Reading a nanobody interface on the superinfection exclusion protein

The surface this nanobody covers on its target, the superinfection exclusion protein, has two characters. One part is a largely nonpolar patch of strand and loop residues, and the other is a stretch rich in aspartate and glutamate.

Here is the target: MKLRVWHIPQVPMKPFIVEVGSVEEGVRMMDALADYDAFQYDNNIKPDYCNANGLQMFDESLTDQDLEDMELDDRWIDWYSECQCYDDPREYLESLKEETTAA

And here is the starting nanobody: QVQLQESGGGLVQAGGSLRLSCTTSGFTFRLRLMSWFRQAPGEEREFVGAINWGSGNTYYADSVKGRFTISRDNAKNTFYLQMNSLKTEDTAVYYCAASYRKIPTFGSPANWGQGTQVTVSS

In silico complex, binder last:
């Protein structure tokens, strides 16, 4: 499954896109980009910021009709877990830690 | 397709308040973001604000920040735009729009409402 992060340092501008290889890498990337906004602000590189980010996955199964019906311009959709139980990658990763530590 | 219906527009004096509603129906599965836009005659459509469907995170344009608030009532499939401290510059047709992506940008919304007119002390 192809994954990517979108990051907007100041809503509503064009997002910065970074492809990632895992949900864990995606979360680390999102956090680093958000922390970098704070770093730039703290060092007077920019006067303010209002950021947002998220994780997307590439869905090859979407048809051209699906894209039209959903008014999408490509097949990158918001990430959700394989079981569809999680749509927040941080909650998903936390659930894996709980499963690993449960005895 | 998702169907959107705005309501609550009208005439109001400057400094006043108004609450717009946007009711969603139809294909609401996997909707991720609801946005408010506005367009004054002869001007380009302007982003007003958005709310993430799942997290409830909100985003506002600088021109309305602190004066407008977006909220939702999941039980009624309804989103609201509370507009306070209205100015004549806020006069416009207000549209709600929904998206299957939670990214708060000017991307292609899934569908648009028909709009509701807000007129401030003209």
């Amino acid at each position: 499954m192809k994954l990517r992060v979108w990051h907007i340092p100041q809503v509503p501008m064009k997002p910065f896109i970074v492809e990632v290889g895992s949900v864990e890498e995606g979360v680390r990337m999102m956090d680093a980009l958000a922390d970098y906004d704070a770093f730039q602000y703290d060092n007077n590189i920019k006067p303010d910021y209002c950021n947002a980010n998220g994780l997307q996955m590439f869905d090859e199964s979407l048809t051209d009709q699906d894209l039209e019906d959903m008014e999408l311009d490509d097949r990158w959709i918001d990430w959700y877990s394989e079981c569809q139980c999680y749509d927040d990658p941080r909650e998903y990763l936390e659930s894996l830690k709980e499963e690993t530590t449960a005895a | 397709q998702v169907q959107l219906q705005e309501s609550g527009g009208g005439l109001v004096q400057a400094g006043g308040s108004l609450r717009l509603s946007c009711t969603t129906s139809g294909f609401t599965f996997r909707l991720r973001l609801m946005s408010w836009f506005r367009q004054a005659p002869g001007e380009e459509r302007e982003f007003v604000g958005a709310i993430n469907w799942g997290s409830g995170n909100t985003y506002y344009a600088d021109s309305v920040k602190g004066r407008f608030t977006i909220s939702r009532d999941n039980a009624k499939n309804t989103f609201y735009l509370q507009m306070n401290s209205l100015k004549t510059e806020d006069t416009a047709v207000y549209y709600c729009a929904a998206s299957y992506r939670k990214i708060p940008t000017f991307g292609s919304p899934a569908n648009w409402g028909q709009g509701t007119q807000v007129t401030v002390s003209s």

We number each chain sequentially, without an antibody scheme. At the start, the binder's CDR3 makes most of the contacts. Its Ile103, Pro104 and Phe106 cover the nonpolar patch around target Trp6 and Pro12, while its Tyr100, Arg101 and Lys102 follow the acidic stretch from target Met70 to Asp78.

All structures and binding effects here are computed predictions, not laboratory measurements. Each mutant is built on the best design so far and judged against it, and only advantageous mutants pass their swaps on.

1. K102S is predicted to be advantageous. The binder's lysine rests against target Asp78 and hydrogen-bonds to it through the backbone. Serine keeps that bond and adds one from its side chain, so a short hydroxyl seems better placed for this carboxylate than a long, charged arm. We carry Ser102 forward.

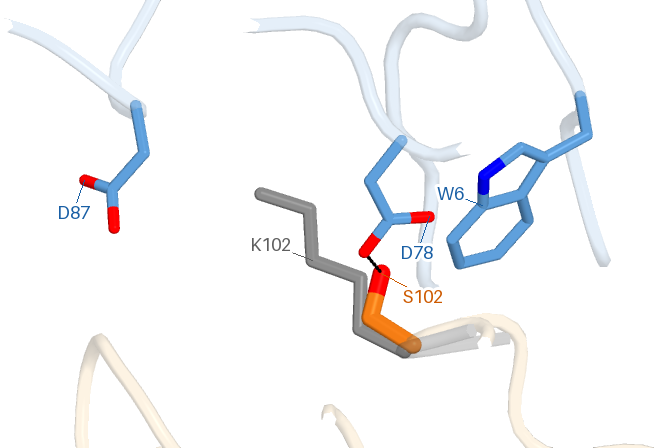
K102S beside target Trp6, Asp78 and Asp87, with the old side chain gray, the new one orange and target residues blue. The close-ups each come from a single predicted structure, whose polar contacts are dashed; the description keeps to bonds found in a majority of the models.

2. The pair R30K/I103A is predicted to be damaging. Beforehand, binder Arg30 only grazes the target, while Ile103 sits against target Trp6, Ile8 and Pro15. The mutant cannot be placed reliably. Alanine may leave that nonpolar patch underfilled, although we cannot separate the two swaps.

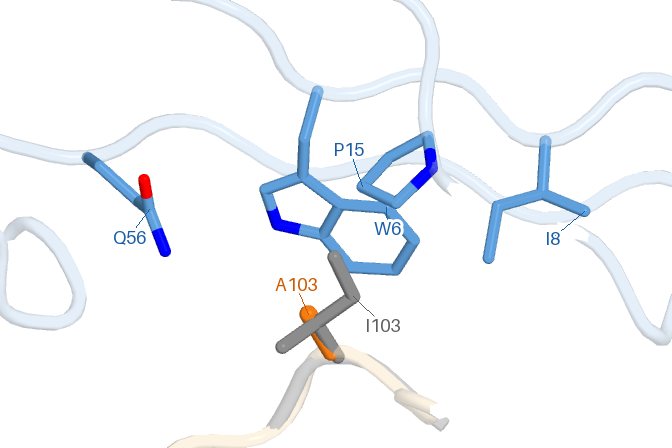
I103A with target Trp6, Ile8 and Pro15.

3. For R101I/F106M, the prediction is an advantage. Binder Arg101 gives up salt bridges to target Asp73 and Asp74, along with hydrogen bonds to the target backbone, and isoleucine retains only the contact with target Leu72. Methionine replaces phenylalanine against target Pro12. These contacts do not explain the gain, but both swaps stay.

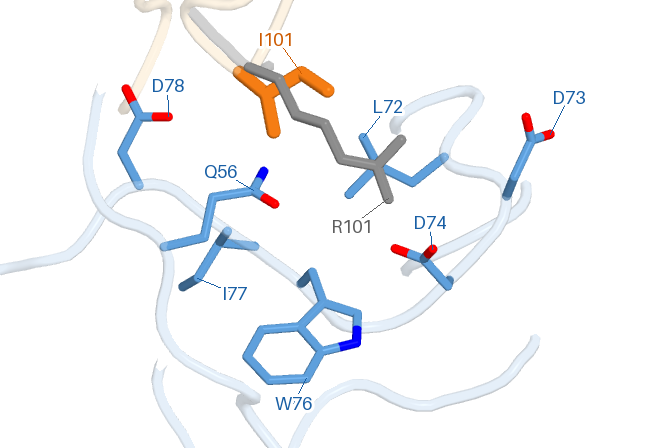
R101I among target Leu72, Asp73, Asp74 and Trp76.

4. P109N/A110S, further along CDR3, is predicted to be strongly advantageous. Where proline merely brushes target Glu71, Asn109 hydrogen-bonds to that residue's backbone and to target Asp73. Position 110 remains marginal, and binder Arg30 now settles against target Tyr80. An amide donating hydrogen bonds to the acidic loop is a plausible cause, though the swaps come together. We keep both.

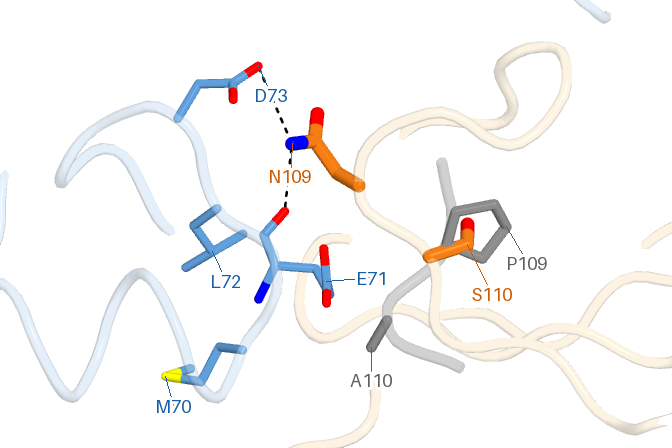
P109N/A110S beside target Met70, Glu71, Leu72 and Asp73.

5. With S102Y/I103F, the predicted effect is severely damaging. In the best design so far, Ser102 bonds to target Asp78 and Ile103 lies against target Trp6 and Pro15. No dependable arrangement emerges for the mutant, perhaps because neighbouring aromatic rings crowd this part of CDR3.

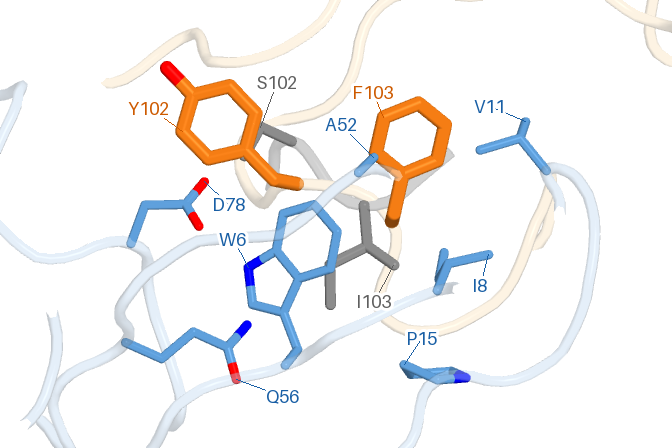
S102Y/I103F with target Trp6, Pro15 and Asp78.

6. I103T/P104Y is predicted to be very damaging. Threonine still meets target Trp6 and Pro15. Position 104, however, leaves target Trp6, Ile8 and Val11, and its tyrosine bonds to the backbone of target Asp73. The binder shifts, bringing its Ser102 against Trp6. Proline may supply both a compact nonpolar surface and the right turn in the loop.

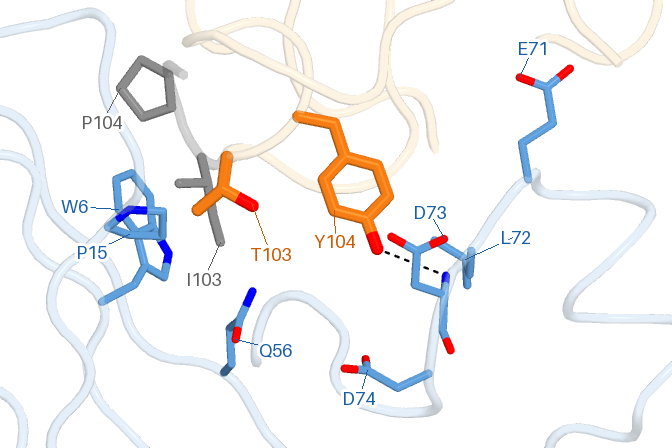
I103T/P104Y near target Trp6, Pro15 and Asp73, with the old binder laid onto the new pose.

7. Heavy damage is predicted for R30H/Y59S. In CDR1, histidine fails to hold arginine's contact with target Tyr80. In CDR2, serine keeps tyrosine's contact with target Val11 but loses Ala52. Both replacements are shorter, so lost reach at either site could be responsible.

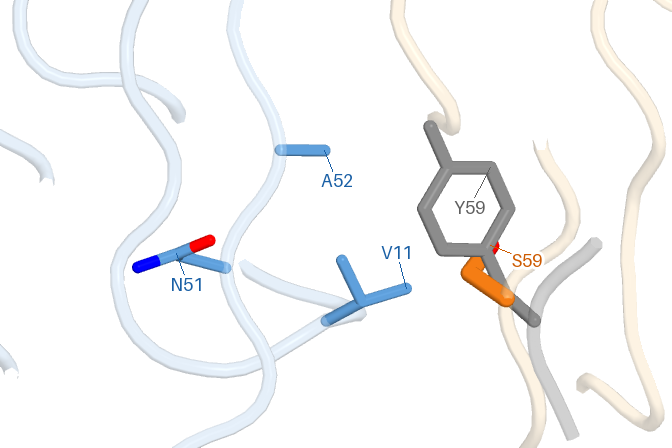
Y59S beside target Val11, Asn51 and Ala52.

8. R32Y/M106V comes out as highly damaging in the prediction. In the best design so far, CDR1's Arg32 forms salt bridges with target Asp78 and Asp87, and Met106 leans on target Pro12. The mutant's position is uncertain. Tyrosine cannot supply the positive charge, and valine may be too short, but their shares are unknown.

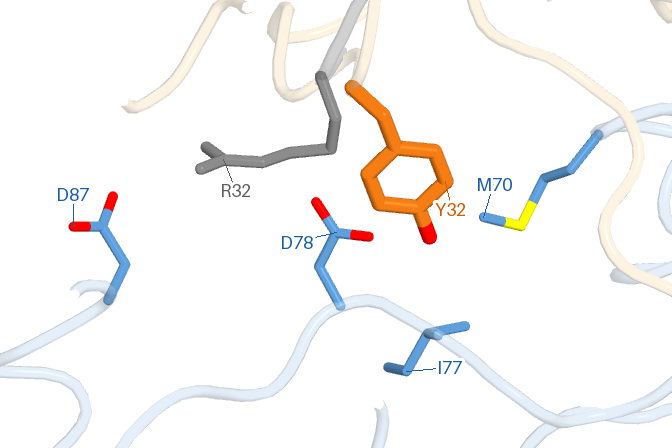
R32Y near target Asp78 and Asp87, with the mutant laid onto the earlier design's pose.

9. Y59F/Y100I is predicted to be strongly damaging. Without its hydroxyl, binder residue 59 keeps target Ala52 but loses Val11. Ile100 retains target Met70 and adds Leu72. Meanwhile, binder Ile103 loses target Pro15, and Asn109 loses its hydrogen bonds to the acidic loop. The local gain appears to be outweighed by disturbance across the interface.

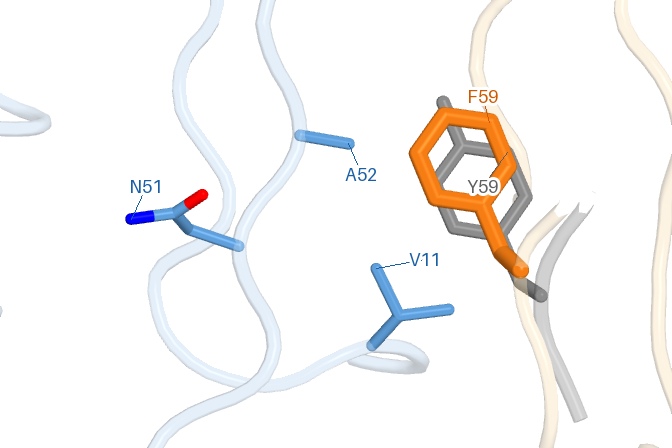
Y59F with target Val11, Asn51 and Ala52.

10. For Y59G/S102N, the predicted damage is large. No trustworthy complex emerges, so we can only reason from the old contacts. Glycine removes the ring that covers target Val11 and Ala52, and asparagine may not reproduce serine's close hydrogen bonding to target Asp78.

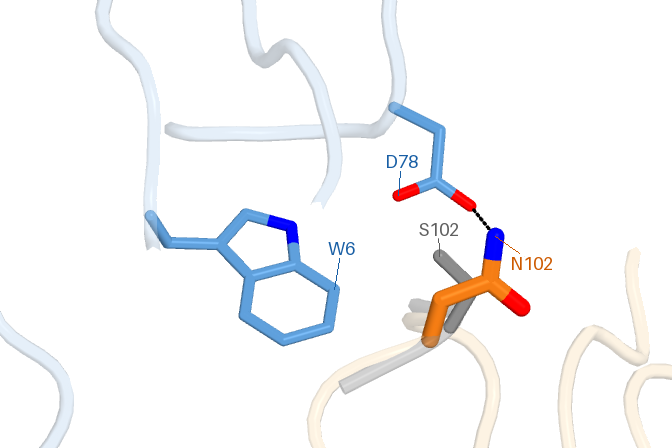
S102N beside target Trp6 and Asp78.

11. I103P/N109S is predicted to be seriously damaging. Proline holds on to target Trp6 but loses Pro15. Serine only skims target Glu71, without asparagine's bonds to that backbone and to Asp73. The binder thus gives up contact with both the nonpolar patch and the acidic loop, and either loss could matter.

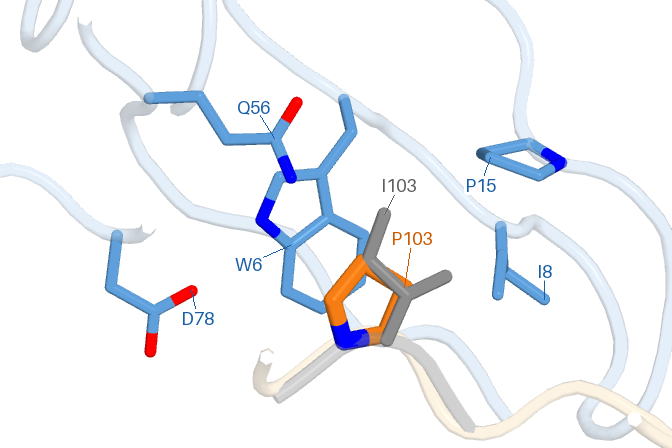
I103P with target Trp6, Ile8 and Pro15.

12. The prediction for Y100H/I101R is very damaging. Histidine stays against target Met70, and the restored arginine recovers its salt bridges to target Asp73 and Asp74 and its bonds to the target backbone. Yet the binder shifts, and its Asn109 loses Asp73. Arginine may compete for that aspartate, though histidine could also contribute.

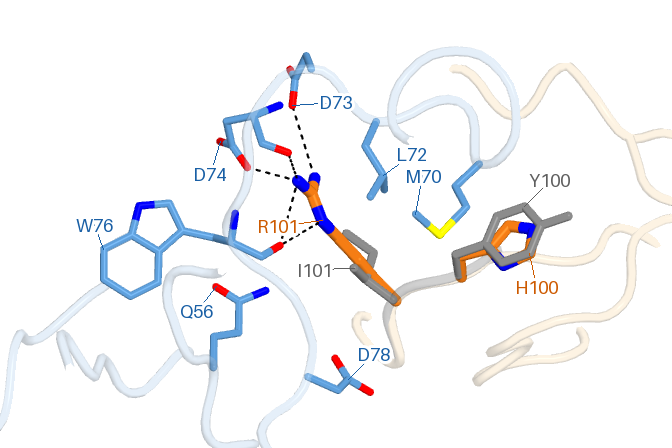
Y100H/I101R among target Met70, Leu72, Asp73 and Asp74.

13. I103T alone is predicted to be severely damaging. Threonine still touches target Trp6 and Pro15, and even adds a hydrogen bond to Trp6. Since this swap is isolated, we can infer that the patch prefers isoleucine's larger, fully nonpolar side chain. The new bond may not repay the cost of taking a hydroxyl out of water.

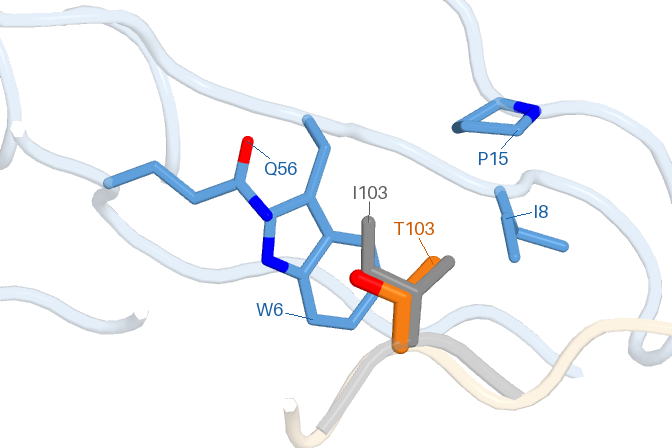
I103T beside target Trp6, Ile8 and Pro15.

14. M106Y is predicted to do major damage. Methionine lies against target Pro12, whereas tyrosine finds no lasting contact. The starting phenylalanine also reaches Pro12, so a ring as such is not excluded. The added hydroxyl, or a poorer fit in the altered loop, may be the difficulty.

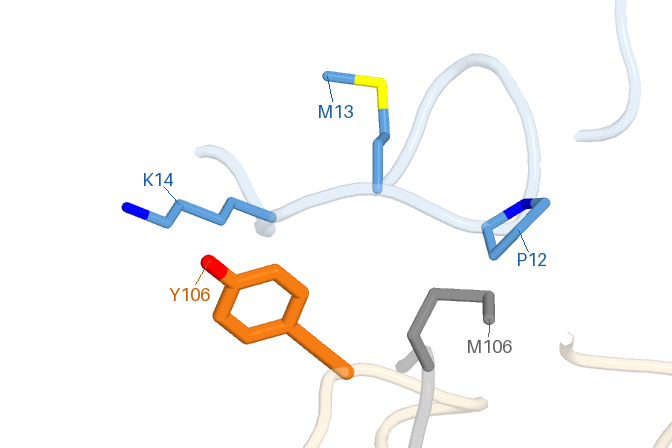
M106Y near target Pro12, Met13 and Lys14.

15. Together, Y100F/I103H are predicted to be highly damaging. Binder residue 100 still meets target Met70, and residue 103 still meets target Trp6 and Pro15, so the contacts offer no explanation. A penalty for polarity at 103 would agree with the threonine result, but the missing tyrosine hydroxyl may also count.

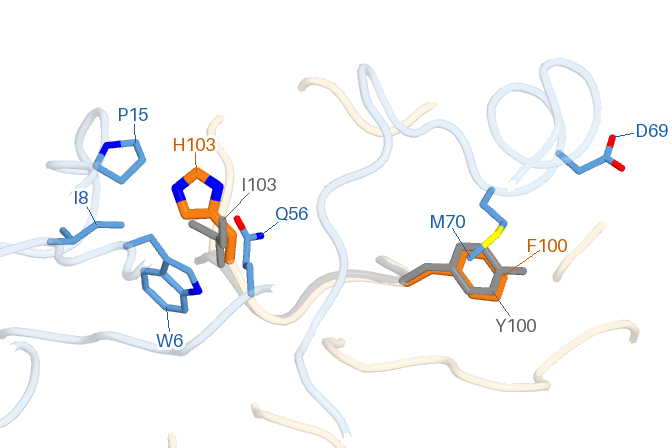
Y100F/I103H with target Trp6, Pro15 and Met70.

16. S110R is predicted to be strongly damaging. Serine hardly reaches target Glu71, while arginine lies against it, bonds to its backbone and forms a salt bridge with target Asp73. Binder Asn111 also gains bonds to Glu71. However, Asn109 loses its bonds to Glu71 and Asp73, suggesting that the new network displaces a more favorable one.

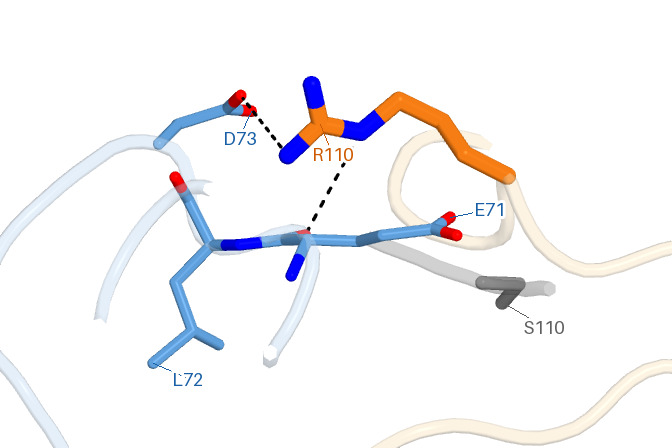
S110R near target Glu71, Leu72 and Asp73, with the old binder laid onto the new pose.

17. Severe damage is the prediction for R30S/Y100D. The original side chains rest on target Tyr80 and Met70, respectively, and the mutant has no convincing placement. Both swaps remove packing surface, and aspartate brings negative charge toward an already acidic loop, which probably repels it.

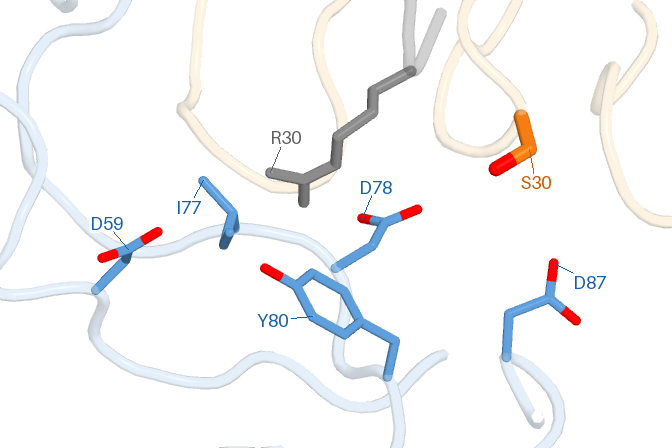
R30S near target Asp78, Tyr80 and Asp87, with the mutant laid onto the earlier design's pose.

18. S110P is predicted to be very damaging. Proline, like serine, makes only glancing contact with target Glu71. Elsewhere, binder Asp62 gains a hydrogen bond to target Gln10 and Asn109 presses against Glu71, but Ile103 loses target Pro15. Proline's rigid backbone may reshape CDR3 at a distance.

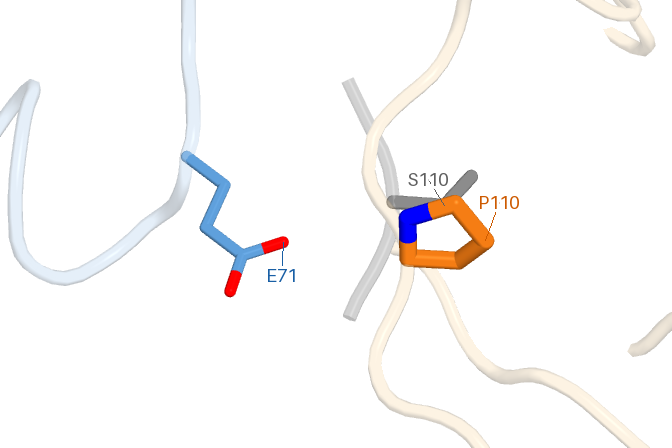
S110P beside target Glu71.

The best design overall is mutant 4, carrying R101I/K102S/F106M/P109N/A110S. It is predicted to be far better than the start, and its interface is modelled with confidence.

Its sequence is: QVQLQESGGGLVQAGGSLRLSCTTSGFTFRLRLMSWFRQAPGEEREFVGAINWGSGNTYYADSVKGRFTISRDNAKNTFYLQMNSLKTEDTAVYYCAASYISIPTMGSNSNWGQGTQVTVSS

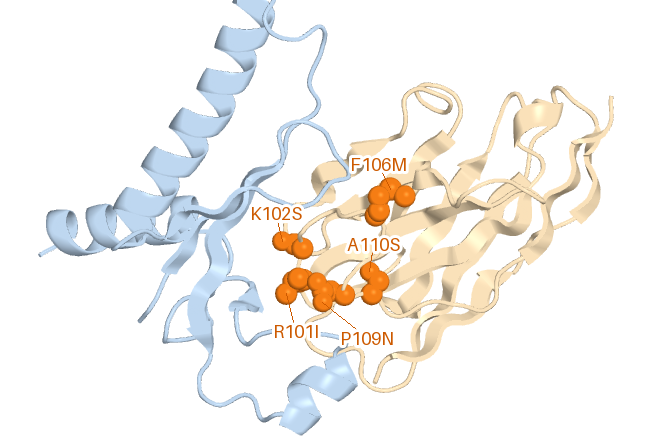
The whole final complex, with the target pale blue, the binder pale orange and side chains that differ from the start as orange spheres.

So what does this target want? On its nonpolar patch, the predictions favor nonpolar binder side chains of moderate size: Ile103 against target Trp6 and Pro15, Pro104 against Trp6, Ile8 and Val11, and Met106 against Pro12. Single swaps support the choices at 103 and 106 most directly. Binder Phe47 and Tyr59 complete the cover around target Val11.

On the acidic side, the predictions favor short hydrogen-bond donors, with Ser102 at target Asp78 and Asn109 at target Glu71 and Asp73, followed by a small serine at 110. Binder Tyr100 and Ile101 cover target Met70 and Leu72. In CDR1, Arg30 lies on target Tyr80 and Arg32 supplies positive charge to target Asp78 and Asp87, although both are tested only in paired swaps.

The predictions argue against a polar residue at 103, tyrosine at 106, and arginine or proline at 110. They also discourage adding a salt bridge or hydrogen bond at the expense of nonpolar packing or of the bonds that Asn109 already makes.